Mutations in a minibinder against an Erysipelothrix antibiotic biosynthesis monooxygenase

The surface covered by the binder consisted of a helical stretch, the loop following it and the neighbouring strands of an antibiotic biosynthesis monooxygenase from Erysipelothrix. It mixed nonpolar patches with numerous lysines and histidines. All structures and binding effects described here were predicted by computation, and none was measured.

Target sequence, possibly one domain of the protein: MLHKYKEIKRFEVTKDYSQIHMTNFMENSIVKGLPGFESIEMGLNSSNPDYDLVVISFTWESKEAFMNFKKSDAHLQSHKKRTPNPKILKYSATHFEVTDEWSQ

Starting sequence of the 81-residue minibinder: GPKHYAGVYIDKDGIEAFVFYNPKRNELPAFVEEYNPTEEKIKKLKKHVEELVKKELPDKKIKSMEVIDTQEGFILWVQFE

Here is the predicted structure of the unmutated complex.
Amino acid sequence: MLHKYKEIKRFEVTKDYSQIHMTNFMENSIVKGLPGFESIEMGLNSSNPDYDLVVISFTWESKEAFMNFKKSDAHLQSHKKRTPNPKILKYSATHFEVTDEWSQ
Amino acid sequence: GPKHYAGVYIDKDGIEAFVFYNPKRNELPAFVEEYNPTEEKIKKLKKHVEELVKKELPDKKIKSMEVIDTQEGFILWVQFE
Repeated sequence: MLHKYKEIKRFEVTKDYSQIHMTNFMENSIVKGLPGFESIEMGLNSSNPDYDLVVISFTWESKEAFMNFKKSDAHLQSHKKRTPNPKILKYSATHFEVTDEWSQ
Repeated sequence: GPKHYAGVYIDKDGIEAFVFYNPKRNELPAFVEEYNPTEEKIKKLKKHVEELVKKELPDKKIKSMEVIDTQEGFILWVQFE
């Protein structure tokens, strides 16, 4: 059975940077139209007084599709261009196989 | 044809790297999605990548390892002779 695969990226950014970060990320993303890419979803939590949390969720049709993107030259070269930014305080990512889902 | 390696490395301290051999460029980027890593973590990753190369790509000899900082972590960029 072929399971969907997800990646979730979490950015803690300085206050007043979250909208810029979200806009830049969506404009610079190269995933749209790639084989097996399904969707990108973006969220904001600004409740912490010291930073905003930007969460970006990617859905792929399979782990193979995700790994093909991650290993692509275009993906790796794009990261070399994303030099450090002091407005980004913390970054982390996680990825996983979707083993169950329900929706209406 | 050329040997391909694609994998995820996780050490006992939780560092995760996407490690790919790129035969077109004769190099192996190890992309780590961790911001502001310590020198100790970078040193550990270099050692583990050297061990991985010996195991999975025994015919390759490492020419250099470059650390490239990015907004989404860093890349340990291995070039082969």

In the starting model, the binder's second and third strands lay against the target's helical stretch, from Phe66 to His79. Binder Gln71 followed the target loop around Arg82, while binder Glu72 reached target Lys9 and Phe11. Each step mutated the best design so far, called the parent.

Step 1 introduced V8F in the binder's first strand, where Val8 had no persistent contact with the target. Predicted affinity increased greatly, and the variant became the parent. Phe8 only grazed target Lys71, but binder Tyr9 gained contact with target Met67, and binder Phe20 shifted from target Met67 and Lys70 toward Ser72 and Asp73. The ring may therefore have acted indirectly, by changing how the binder's sheet was packed and seated.

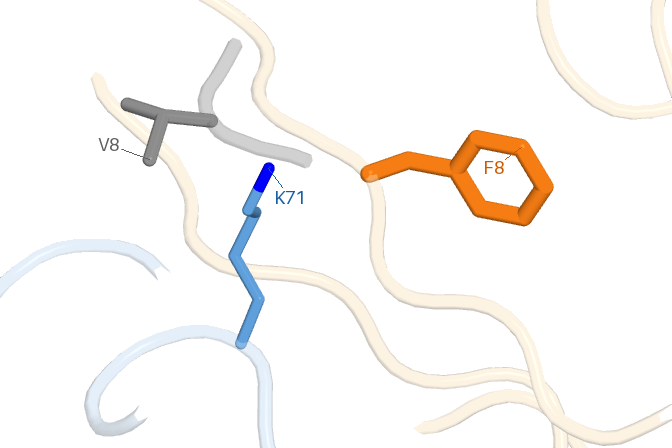
V8F beside target Lys71, with the earlier binder overlaid on the new pose, the old side chain gray, the new one orange and the target blue. Each close-up shows one of several predicted models, with close polar atoms joined by dashes; only those that persist from model to model count as bonds in the text.

Step 2 combined F20E/F31V. Phe20, in the second strand, had rested on target Lys71, Ser72, Asp73 and Leu76, and Phe31, in the third, on target His75 and His79. The pair was predicted to destabilize the complex strongly. Glu20 hydrogen-bonded to the backbone of target Asp73 but sat near its negative side chain, while Val31 touched target Leu76 and His79. Charge repulsion was a plausible cause, although the two mutations were not separated.

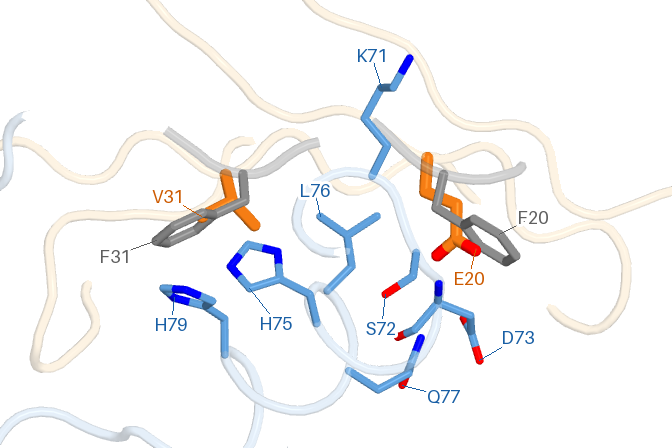
F20E/F31V with target Lys71, Asp73, His75, Leu76 and His79.

In step 3, W77D replaced a fifth-strand tryptophan that lay against target Lys80. Predicted affinity decreased. Asp77 formed a salt bridge with that lysine, but binder Tyr9 lost target Met67 and binder Glu16 lost its hydrogen bond to target His95. In this parent, the charge pair apparently did not make up for the ring and the contacts lost elsewhere.

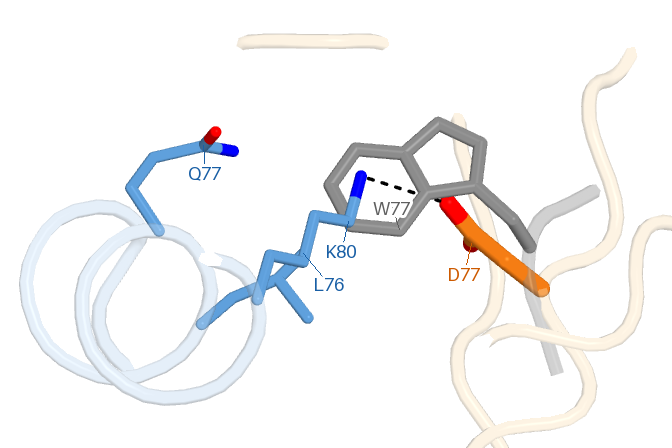
W77D near target Leu76, Gln77 and Lys80.

Step 4 tested F31S/D69N, changing the ring that met target His75 and His79 and a fourth-strand aspartate that brushed target Pro84. Predicted affinity was essentially unchanged, and the parent was kept. Ser31 still touched His79, Asn69 still brushed Pro84, and binder Glu33 and Tyr35 gained packing against target Tyr91. Binder Gln71 lost some of its loop contacts. Neither the ring nor the charge seemed essential in this combination.

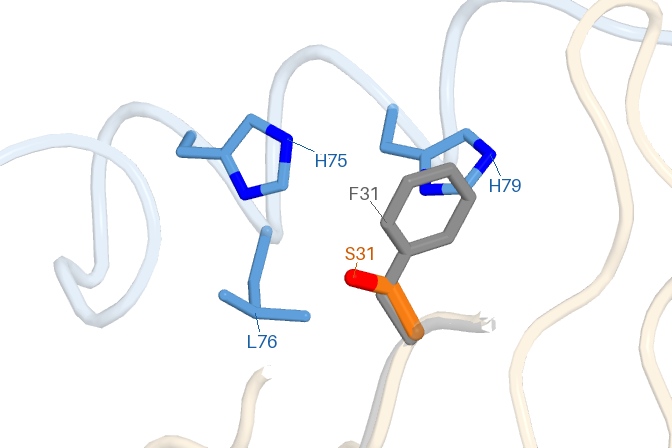
F31S with target His75, Leu76 and His79.

Step 5 made T70F in the fourth strand, where the threonine sat against target His79. Predicted affinity fell sharply, and the binder could not be placed reliably on the target. A phenyl ring may have been too bulky for the space beside His79.

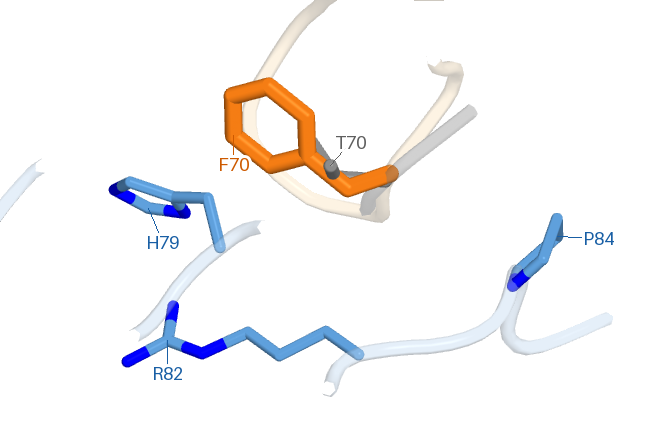
T70F with target His79, Arg82 and Pro84.

In step 6, Y9I replaced the first-strand tyrosine that rested on target Met67. The mutation was predicted to destabilize the complex markedly. Ile9 retained Met67 and also reached target Lys71, so the contacts did not explain the loss.

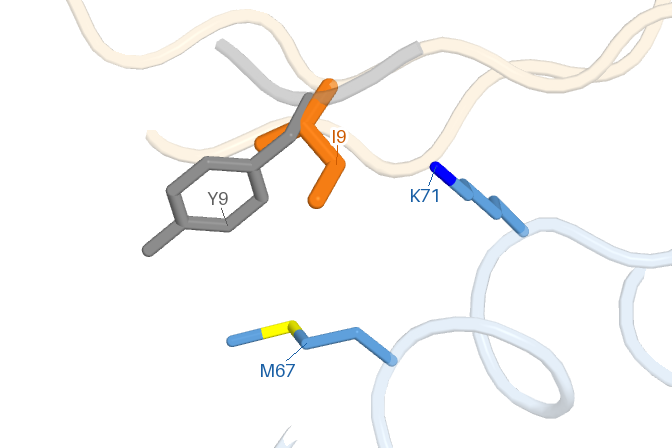
Y9I beside target Met67 and Lys71.

Step 7 paired V19Q/F31T. Val19, in the second strand, had only skimmed target Lys71, whereas Phe31 lay on target His75 and His79. Predicted affinity decreased greatly, and no dependable model of the complex emerged. Because serine had been tolerated at position 31, disruption of the binder's own packing by Gln19 was one possibility, but harm from the branched threonine could not be excluded.

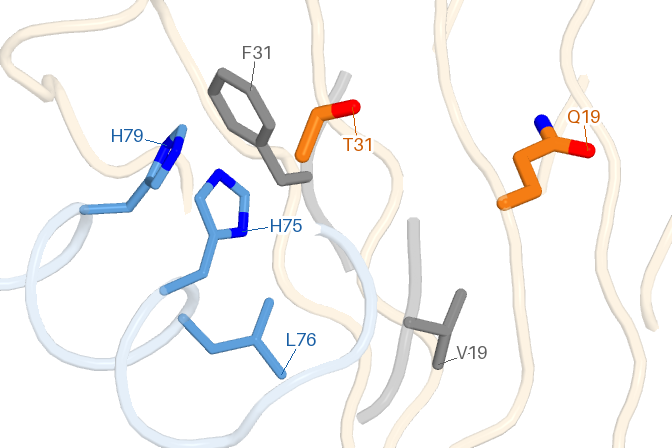
V19Q/F31T with target His75, Leu76 and His79.

Step 8 reversed a charge with E72K. This loop glutamate had formed salt bridges with target Lys9 and Arg82, hydrogen-bonded to Tyr91 and lain against Phe11 and His79. The complex was predicted to be far less stable, and its geometry was uncertain. A lysine here would presumably exchange both salt bridges for repulsion.

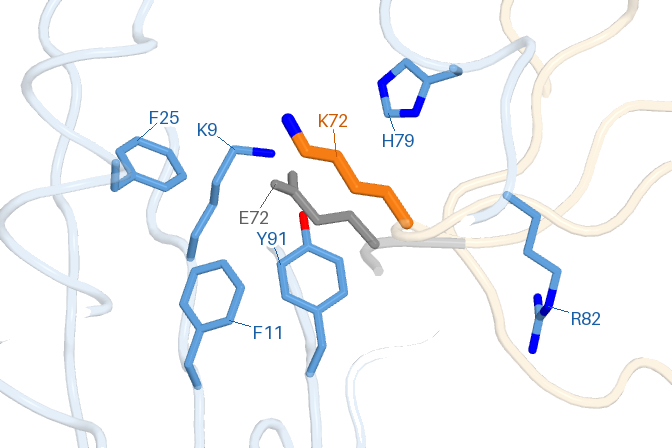
E72K among target Lys9, Phe11, His79, Arg82 and Tyr91.

Step 9 introduced F8Y/E72I, altering the ring that grazed target Lys71 and the glutamate that bridged target Lys9 and Arg82. Predicted affinity dropped steeply, with no well-defined binding arrangement. Isoleucine could not supply the salt bridges, but this step did not distinguish that loss from the effect of the added hydroxyl at position 8.

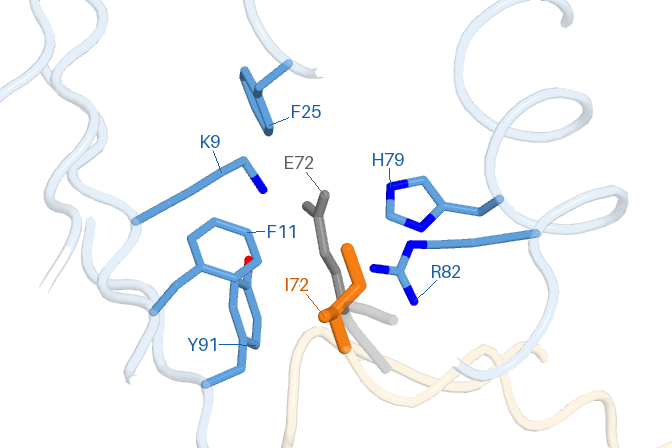
E72I among target Lys9, Phe11, His79, Arg82 and Tyr91.

Step 10 changed the same bridging glutamate alone, through E72L. This was predicted to destabilize the complex severely. Leu72 fitted against target Phe11, His79, Arg82 and Tyr91, and binder Glu33 took up a salt bridge with target Lys9. Nonpolar packing thus appeared a poor substitute for a carboxylate at position 72, in keeping with the lysine and isoleucine variants.

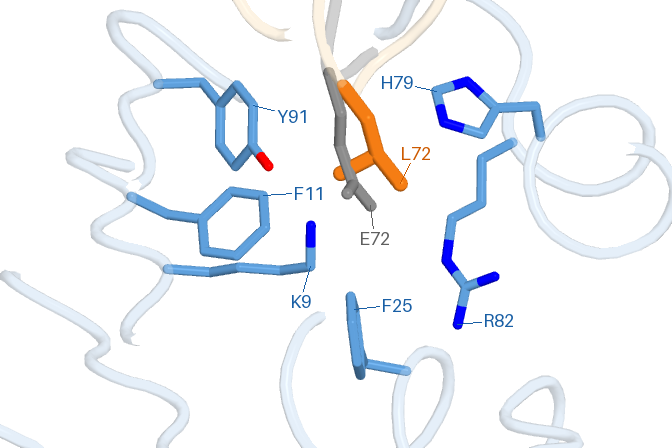
E72L among target Lys9, Phe11, His79, Arg82 and Tyr91.

In step 11, E16H replaced a second-strand glutamate that touched and hydrogen-bonded to target His95. A large decrease in predicted affinity followed, and the binder's placement was unresolved. Histidine may have lacked the reach or the charge to preserve that interaction.

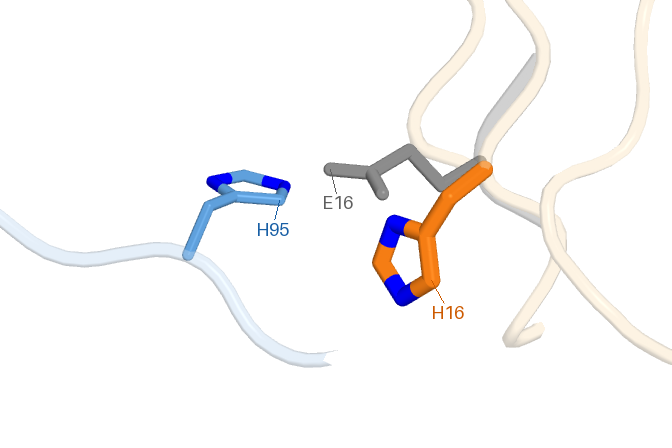
E16H near target His95, with the variant overlaid on the parent's pose.

Step 12 applied Y9Q to the tyrosine lying on target Met67. Predicted affinity decreased. Gln9 still met Met67, while binder Phe20 lost contact with target Lys71. Since both glutamine and isoleucine reached the methionine yet fared worse, the flat aromatic ring may have mattered more than contact alone.

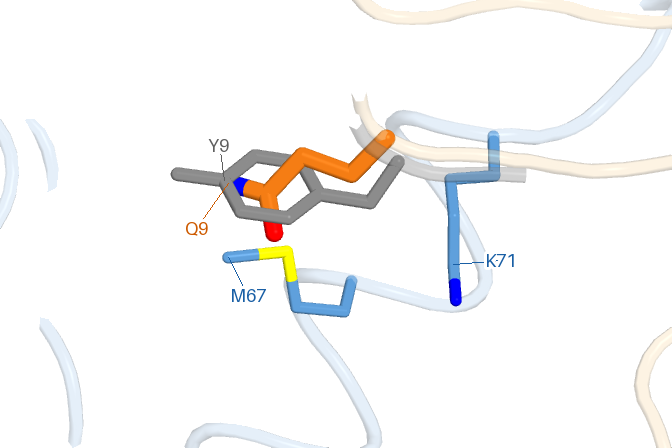
Y9Q beside target Met67 and Lys71.

Step 13 combined E16I/F20V, replacing the hydrogen-bond partner of target His95 and the ring covering target Lys71 to Asp73 and Leu76. The pair was predicted to destabilize the complex. Ile16 made no lasting target contact, Val20 kept only Lys71 and Leu76, and binder Tyr9 left target Met67. Loss of the His95 bond would be consistent with step 11, although neither mutation was isolated.

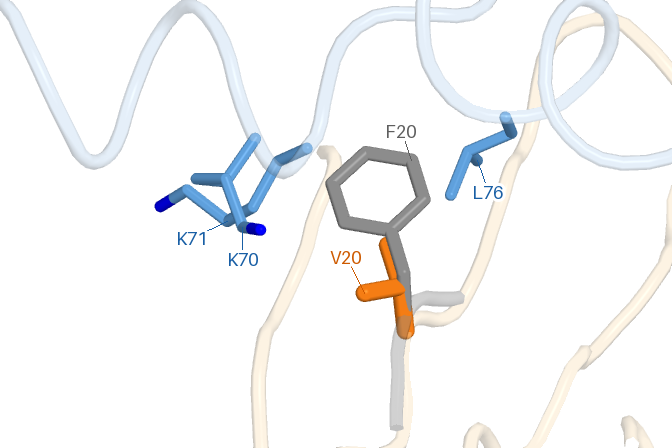
F20V with target Lys70, Lys71 and Leu76, the parent overlaid on the new pose.

In step 14, F8K put a charge in place of the ring at the edge of target Lys71. Predicted affinity decreased greatly. Lys8 found no stable partner on the target, binder Tyr9 lost target Met67, and binder Glu33 lost its hydrogen bond to target Tyr91. These changes again suggested that Phe8 helped position other binder residues.

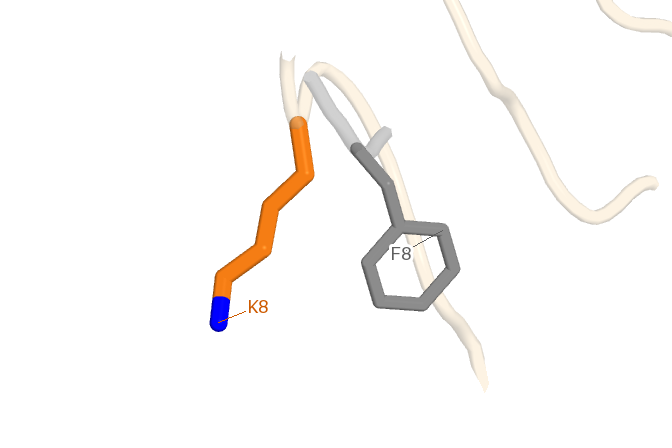
F8K with the parent overlaid on the new pose and no target residue close enough to draw.

Step 15 made F20S, shrinking the side chain that lay across target Lys71, Ser72, Asp73 and Leu76. The mutation was predicted to stabilize the complex, and V8F/F20S became the parent. Ser20 hydrogen-bonded to the backbone of Lys71 and Asp73 and still touched Leu76. Binder Asn22 gained a hydrogen bond to target Asp73, and binder Tyr5 settled against it. A small, neutral hydroxyl probably suited this exposed backbone, whereas glutamate had brought a like charge and valine offered no polar group.

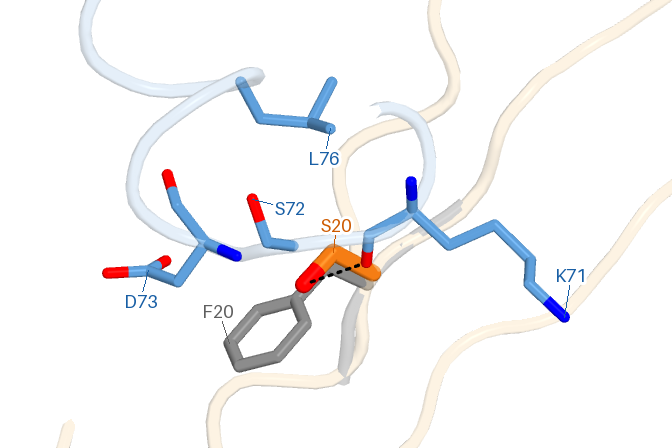
F20S with target Lys71, Ser72, Asp73 and Leu76.

Step 16 tested F8Q in the new parent, where Phe8 still made only glancing contact with target Lys71. Predicted affinity fell substantially. Gln8 touched target Met67, while binder Tyr5 lost target Asp73. Direct contact from a polar side chain apparently could not replace the ring's supporting role.

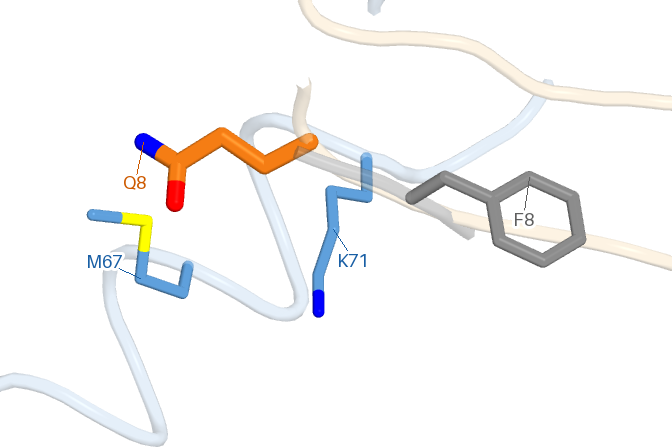
F8Q beside target Met67 and Lys71.

Step 17 combined Y35M/W77D. The loop residue Tyr35 had rested on target Tyr91, and Trp77 on target Gln77 and Lys80. Predicted affinity increased, and both mutations were carried forward. Met35 kept the Tyr91 contact, and Asp77 formed a salt bridge with Lys80. Binder Glu27 also paired with that lysine and hydrogen-bonded to target Gln77. W77D alone had been unfavorable in step 3, so the gain may have come from Met35, from a different setting for Asp77 in the Ser20 parent, or from both.

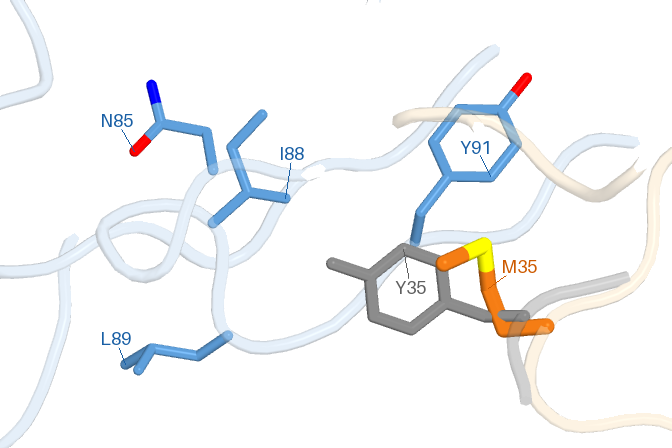
Y35M with target Asn85, Ile88, Leu89 and Tyr91.

In step 18, F8Y added a hydroxyl to the ring that skimmed target Lys71. This was predicted to destabilize the complex strongly. Tyr8 made no sustained target contact, binder Glu16 lost its bond to target His95, and binder Ser20 lost its hold on target Leu76 and the Asp73 backbone. Together with valine, lysine and glutamine, this suggested that position 8 needed to be both large and wholly nonpolar.

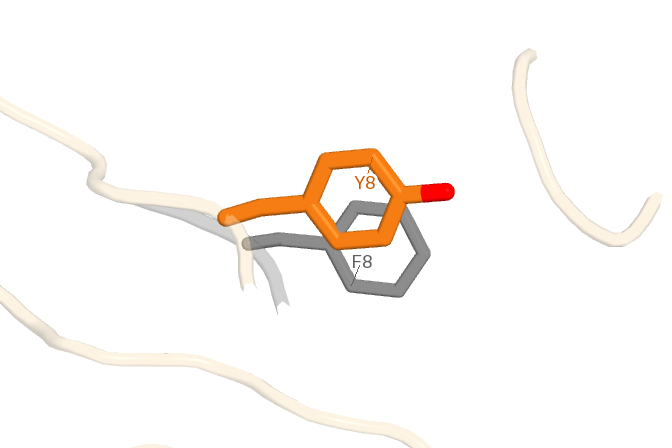
F8Y with the parent overlaid on the new pose and no target residue near enough to show.

Step 19 introduced Q71E. This loop glutamine had run along target Arg82 to Asn85 and Ile88, hydrogen-bonding to the backbone of Arg82 and Thr83. Predicted affinity stayed about level, and the parent was retained. Glu71 preserved the backbone-to-backbone bond with Arg82 and bonded to Asn85 in place of Thr83, an apparently even exchange.

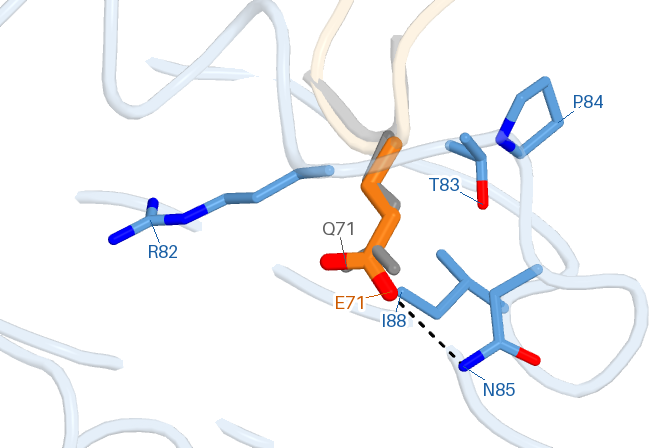
Q71E along target Arg82, Thr83, Pro84, Asn85 and Ile88.

The best design overall was V8F/F20S/Y35M/W77D, from step 17. Its interface was modelled with confidence, and its predicted affinity was far higher than that of the starting design.

Final sequence: GPKHYAGFYIDKDGIEAFVSYNPKRNELPAFVEEMNPTEEKIKKLKKHVEELVKKELPDKKIKSMEVIDTQEGFILDVQFE

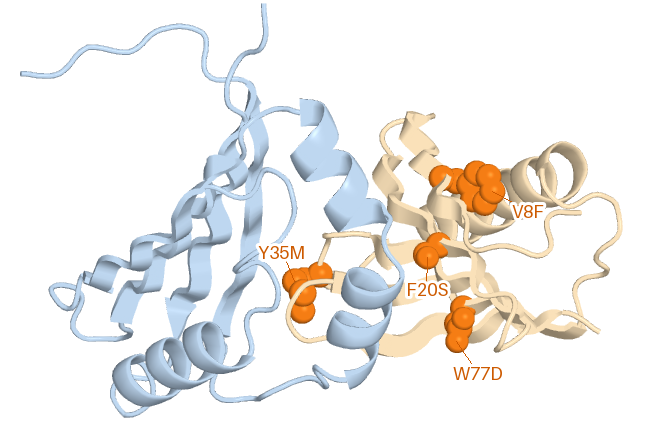
The final complex, with the target pale blue, the binder pale orange and the side chains that differ from the start as orange spheres.

Overall, the predictions favored a binder with glutamate at position 72, between target Lys9 and Arg82, and phenylalanine at position 8, despite its minimal target contact. They also favored tyrosine at 9 against target Met67, glutamate at 16 for target His95, and a small, neutral hydrogen-bonding residue at 20 against the backbone around target Asp73. Methionine at 35, on target Tyr91, and aspartate at 77, by target Lys80, were supported only as a pair. Binder position 71 accepted glutamine or glutamate along the target loop, and positions 31 and 69 tolerated serine and asparagine together. The predictions argued against positive or nonpolar residues at binder position 72, small or polar ones at 8, a bulky ring at 70 beside target His79 and, less certainly, a negative charge at 20.